Substitutions in a minibinder against ribosomal protein S1

The starting design is an 88-residue minibinder that lays two helices across strands and loops of its target, ribosomal protein S1 from Enterobacterales. All structures and binding effects described here are computed predictions, not measurements.

Target sequence: MSGSGSFSSNSTSKFYACERLKFYTHIRSPNPLLAKKIKIGDILMVDLIEDSICAIFGGDIVGGITSEHYQNLFKCITGGTIYQASVCELNHGQIKVFVYSV

Starting design: NPNVSKEELDFYAEFIAEVAKNLAKQGVPKKEARARLDNVIRHFGVFSKKQIAFIHELLDKLYAAKSNEERERIAEEFLREFRRRFLQ

This is the structural model for those sequences.
Amino acid sequence: MSGSGSFSSNSTSKFYACERLKFYTHIRSPNPLLAKKIKIGDILMVDLIEDSICAIFGGDIVGGITSEHYQNLFKCITGGTIYQASVCELNHGQIKVFVYSV
Amino acid sequence: NPNVSKEELDFYAEFIAEVAKNLAKQGVPKKEARARLDNVIRHFGVFSKKQIAFIHELLDKLYAAKSNEERERIAEEFLREFRRRFLQ
């Protein structure tokens, strides 16, 4: 606990207010053509495409969103909460995003 | 600012620091990095003019830094000072 303190905590909560659900993750199976266009600071939409949570850039699927929060995120999206994913890091084809409600 | 809790503002400040730090680490030209950071700041819409000025100071320091280790320390100090100034 004496380290950074902001992220190292274990998340065990069973319930989230949808508007407070926020987390970092990496885009799964990123589309390589879109990955070349995406820049740090870009804002991606988050939506359900055929029962998968996807990151969307310019109307095109960039890749999937997974995390320990997947089930809560899925429920919140189906309940009408709108999410975005802002790009904070690009590293060797990896796209790290911050997912948050709007 | 008016509808954002202190806990939420802290989370946005952490994200902004991470973006600024990684723009500098990636070597994005400073003018372009400033424009991208300002776009994210505007999109969030949660920071006051004083807070935005402080974020711009962070970016200046990150671009003056000579190593990524120094950039990590700069970002950590920014968050400590942001919390002290704005989240007490």
């Amino acid at each position: 606990m004496s380290g950074s303190g902001s992220f190292s905590s274990n998340s065990t909560s069973k319930f989230y207010a949808c508007e407070r659900l926020k987390f970092y993750t990496h885009i799964r199976s990123p589309n390589p053509l879109l990955a070349k266009k995406i820049k740090i600071g870009d804002i991606l939409m988050v939506d359900l495409i055929e029962d998968s949570i996807c990151a969307i850039f310019g109307g095109d699927i960039v890749g999937g969103i997974t995390s320990e929060h997947y089930q809560n995120l899925f429920k919140c999206i189906t309940g009408g909460t709108i999410y975005q994913a802002s790009v904070c890091e690009l590293n060797h084809g990896q796209i790290k995003v911050f997912v948050y409600s709007v | 600012n008016p509808n954002v809790s202190k806990e939420e503002l802290d989370f946005y400040a952490e994200f902004i620091a991470e973006v600024a730090k990684n723009l500098a680490k990636q070597g994005v030209p400073k003018k372009e990095a400033r424009a991208r950071l300002d776009n994210v700041i505007r999109h969030f819409g949660v920071f006051s003019k004083k807070q935005i000025a402080f974020i711009h100071e962070l970016l200046d320091k990150l671009y003056a830094a000579k190593s990524n280790e120094e950039r990590e320390r700069i970002a950590e100090e920014f968050l400590r000072e942001f919390r002290r100034r704005f989240l007490q």

On the binder's first helix, E8 forms a salt bridge with target K22, and F15 rests against target Y24, S86, C88 and F98. Binder E18, V19 and N22 gather around target C88, while binder L23 and Q26 touch target I40. On the second helix, R36, V40, H43 and F44 cover a patch that includes target K39, G41, I43 and Y100.

Is N to F at position 22 a help, a hindrance, or neither for binding? A large hindrance, by prediction. Binder N22 hydrogen-bonds to the backbone of target C88 and touches target E89, whereas the variant cannot be placed reliably on the target. A bulky ring with no hydrogen-bonding group probably fits this spot poorly.

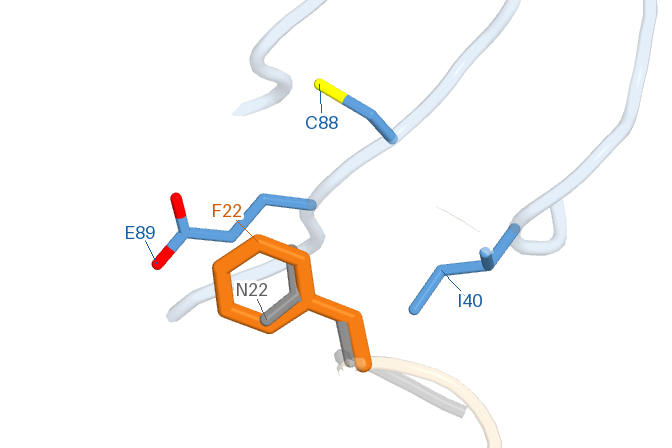
N to F at position 22, with the old side chain gray, the new one orange, and target I40, C88 and E89 blue. Throughout, dashed lines are the polar contacts of just the one model drawn; only those that persist from model to model count as bonds in the text.

Does E to N at position 8 hurt binding? Yes, predicted binding suffers badly. A shorter, neutral asparagine cannot reproduce the salt bridge to target K22. Losing that attraction is a plausible cause, though no dependable bound structure emerges to confirm it.

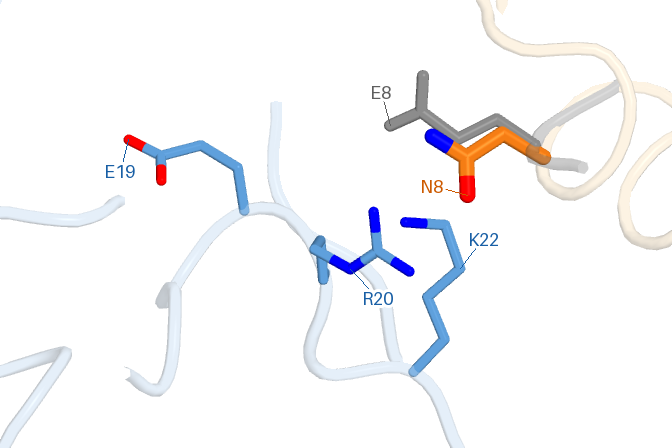
E to N at position 8, beside target E19, R20 and K22.

Would you keep or drop the variant with Q to R at position 26? Drop it; computed binding is far worse. Glutamine lies against target I40, but with arginine the binder's placement becomes uncertain. Positive charge may be unwelcome beside this loop, which also carries target K39.

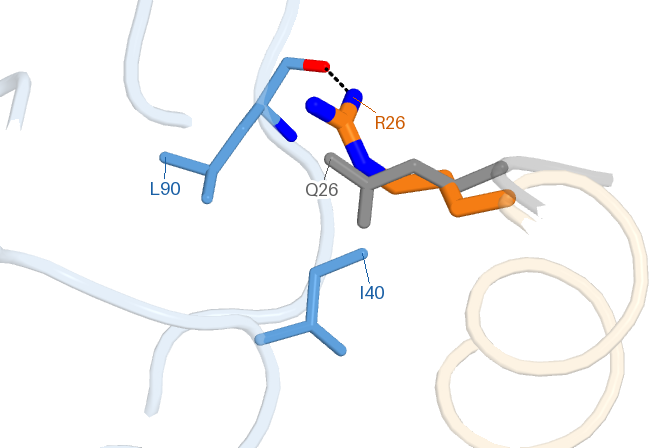
Q to R at position 26, near target I40 and L90.

Is E to P at position 18 likely to make the binder stickier? No, it is predicted to be much less sticky. Binder E18 touches target C88 and sits near the like-charged target E89. Proline removes that repulsion, yet no convincing complex results, perhaps because proline lacks a backbone amide hydrogen and disrupts the first helix.

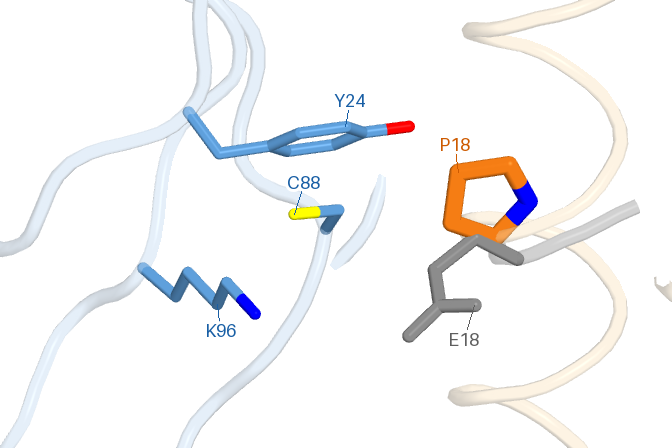
E to P at position 18, with target Y24, C88 and K96.

In your view, does F to W at position 15 make the binder stick better? No, it makes modelled binding far worse. Phenylalanine already meets target Y24, S86, C88 and F98, and the tryptophan variant has no trustworthy placement. The strand surface probably leaves too little room for a larger ring.

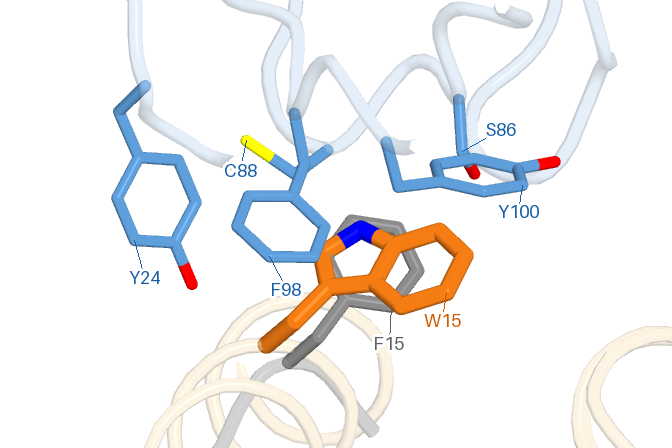
F to W at position 15, facing target Y24, S86, C88, F98 and Y100.

Is Q to E at position 26 a gain, a loss, or neutral for binding? A predicted gain. Glutamate touches target I40 just as glutamine does, while binder H43 loses its hydrogen bond to target Q84, so the contacts do not explain the improvement. A preference for negative charge near target K39 would fit both this result and the arginine one, although no salt bridge appears. This variant becomes the running best.

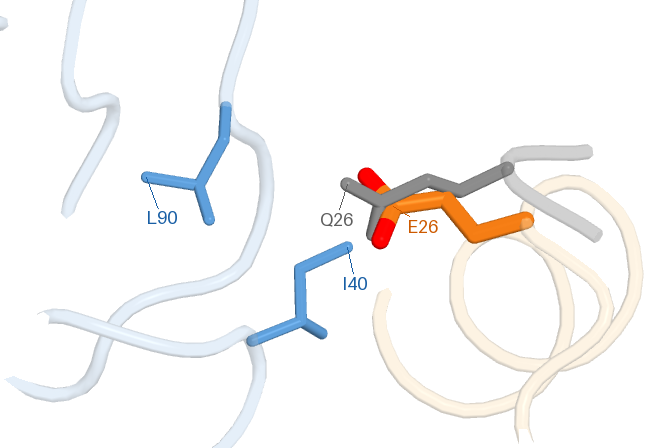
Q to E at position 26, near target I40 and L90.

What is your verdict on adding F to A at position 15: help, hindrance, or neither? A large help to predicted binding. Alanine gives up contact with target S86 and C88 but still touches target Y24 and F98, and its backbone keeps a hydrogen bond to that tyrosine. Elsewhere, binder Y12 now reaches target Y100, and binder E18 gains packing and a salt bridge with target K96. A small side chain seems to let the helix settle more snugly, consistent with the tryptophan result. The running best now carries both A15 and E26.

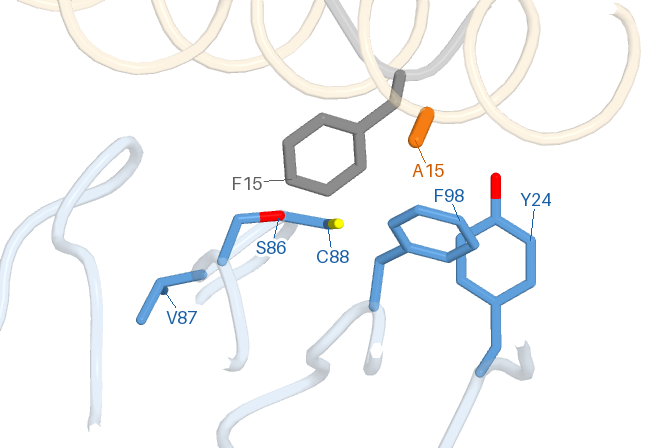
F to A at position 15, facing target Y24, S86, V87, C88 and F98.

Does K to E at position 30 hurt the running best? No, expected binding is essentially unchanged. Neither side chain at this second-helix position makes lasting contact with the target, which probably explains why reversing the charge matters so little. Binder K30 stays.

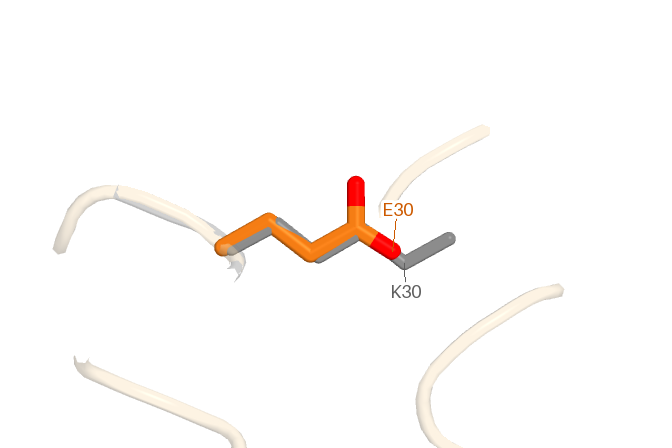
K to E at position 30, with no target residue close enough to draw.

Would you keep or drop V to Y at position 19? Drop it; predicted binding falls sharply. Valine sits against target C88, and with tyrosine no reliable bound arrangement is found. A large aromatic ring may crowd a space suited to a compact side chain.

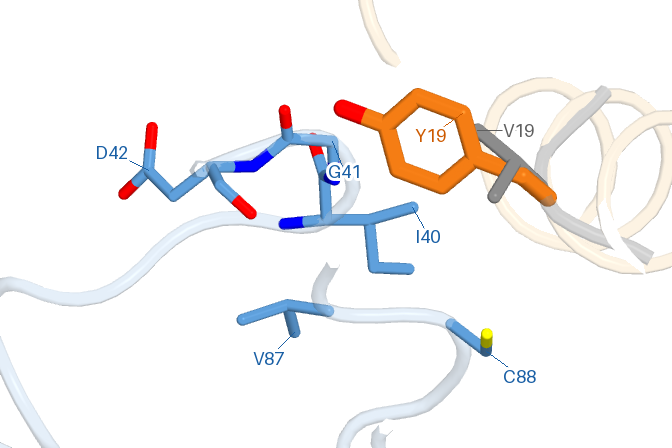
V to Y at position 19, laid onto the earlier design's pose, with target I40, G41, D42, V87 and C88.

Is V to F at position 19 likely to make the binder stickier? No, it is expected to be far less sticky. Phenylalanine reaches beyond target C88 to G41, S86 and V87, and binder F11 picks up target F23. However, binder A15 loses its backbone hydrogen bond to target Y24, and binder E18 no longer nestles against target C88 and K96. As with tyrosine, bulk is the likely problem: the ring gains contacts while its neighbours lose theirs.

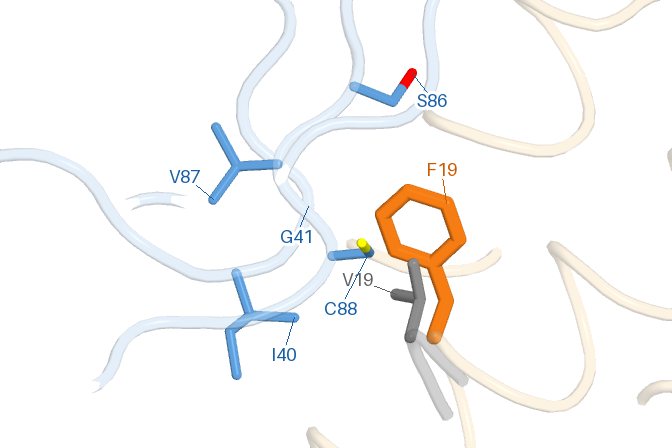
V to F at position 19, among target I40, G41, S86, V87 and C88.

Do you think L to R at position 23 makes the binder stick better? No, computed binding is much worse. Leucine makes a nonpolar contact with target I40, while the arginine variant has no well-defined position on the target. A long, charged side chain is probably a poor partner for that isoleucine.

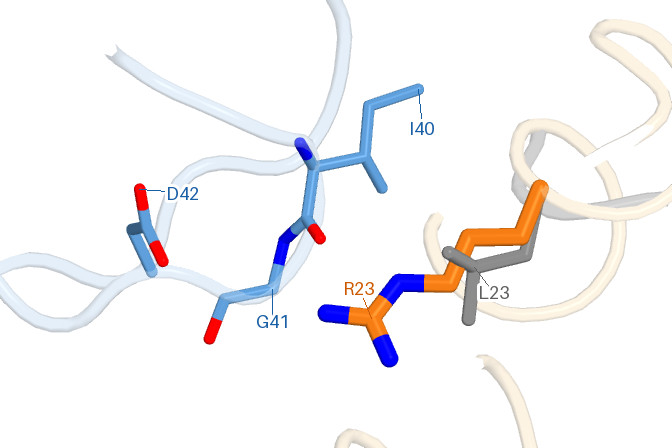
L to R at position 23, laid onto the earlier design's pose, with target I40, G41 and D42.

Would you label L to T at position 23 a gain, a loss, or neutral? Neutral, in the prediction. Threonine preserves the contact with target I40, suggesting that a smaller, uncharged residue with a methyl group is enough here. The running best keeps L23.

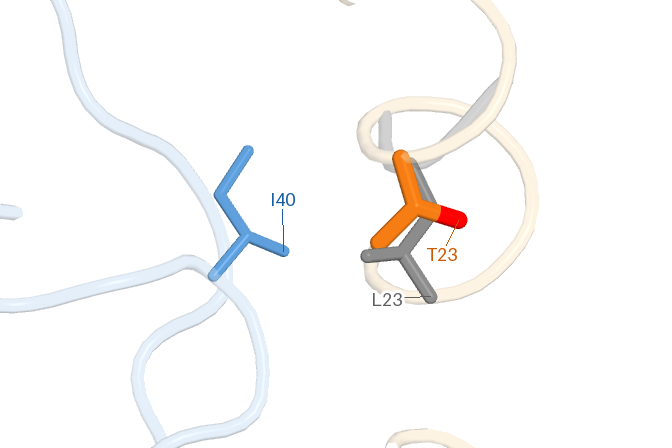
L to T at position 23, beside target I40.

Is E to W at position 8 a help, a hindrance, or neither? A major hindrance to modelled binding. In the running best, glutamate lies against target R20 and K22 and forms a salt bridge with the lysine. Tryptophan touches the same residues without the bridge, and binder E18 loses its packing against target K96. Aromatic surface apparently cannot replace the charge pairing.

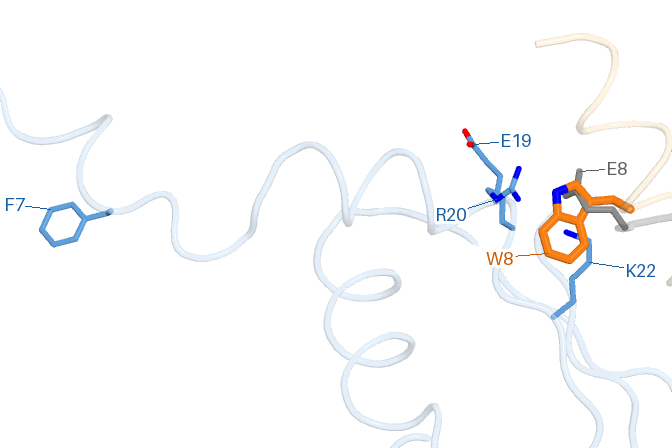
E to W at position 8, with target F7, E19, R20 and K22.

Does E to F at position 8 hurt binding? Yes, it weakens predicted binding. Phenylalanine also stays against target R20 and K22 while giving up the salt bridge. Asparagine, tryptophan and phenylalanine all lack the negative charge, making its loss the likeliest shared cause.

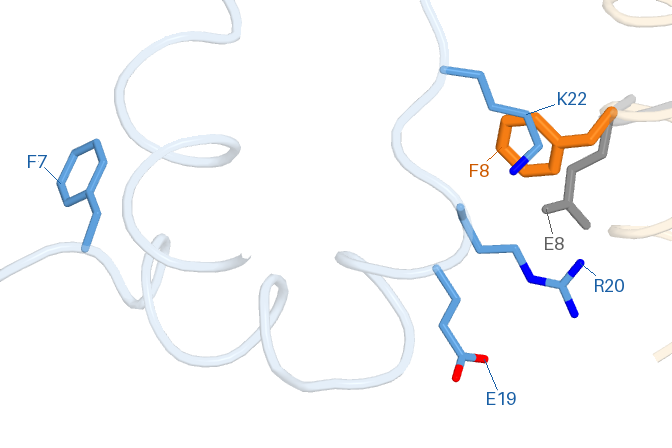
E to F at position 8, with target F7, E19, R20 and K22.

Should N to T at position 22 be kept or dropped? Drop it; expected binding suffers greatly. Like asparagine in the running best, threonine touches target I40 and hydrogen-bonds to the backbone of target C88. Yet binder E18 loses its packing against target C88 and K96, along with the salt bridge to that lysine. The shorter, branched threonine may hold its hydrogen bond only by shifting the helix, so shape seems to matter as well as polarity.

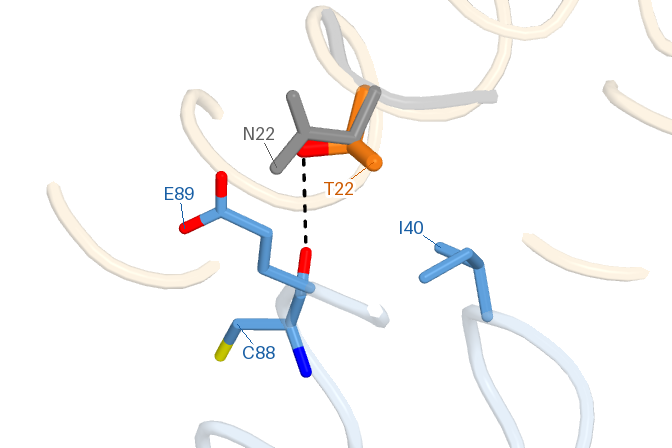
N to T at position 22, near target I40, C88 and E89.

Is F to W at position 44 likely to make the binder stickier? No, it is predicted to be less sticky. In the running best, phenylalanine rests against target S86, F98 and Y100. Tryptophan keeps these contacts and adds a hydrogen bond to the serine, so the contacts leave the decline unexplained.

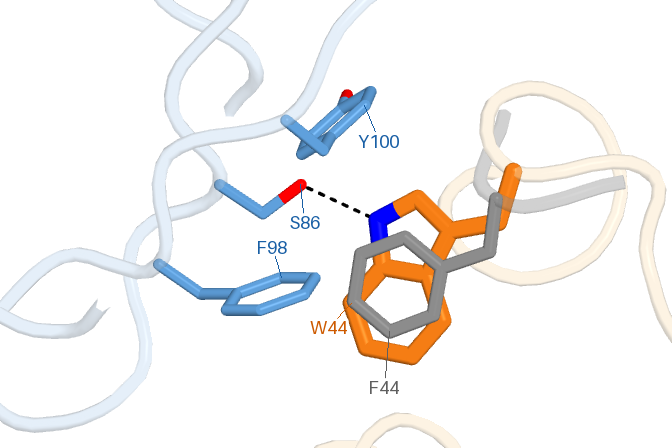
F to W at position 44, against target S86, F98 and Y100.

The best design overall combines Q to E at position 26 with F to A at position 15. Its predicted binding is far better than that of the starting design, and its interface is modelled with confidence.

Final design: NPNVSKEELDFYAEAIAEVAKNLAKEGVPKKEARARLDNVIRHFGVFSKKQIAFIHELLDKLYAAKSNEERERIAEEFLREFRRRFLQ

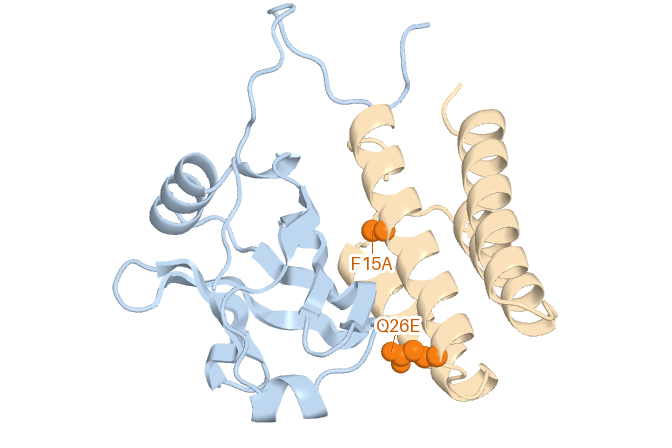
The whole final complex, with the target pale blue, the binder pale orange, and the side chains that differ from the start as orange spheres.

For this target, the predictions favor a binder with small side chains where its first helix crosses the strands: alanine at position 15 against target Y24 and F98, and valine at position 19 against target C88. Around them, they favor glutamates at binder positions 8 and 18 to pair with target K22 and K96, and asparagine at position 22 to reach the backbone of target C88. Beside target I40, binder position 23 accepts leucine or threonine, and position 26 does best with glutamate among the residues tried. On the second helix, phenylalanine is preferred to tryptophan at position 44.

The predictions argue against aromatic bulk at binder positions 15, 19 and 22, threonine at 22, proline at 18, arginine at 23 or 26, and removing the negative charge at 8.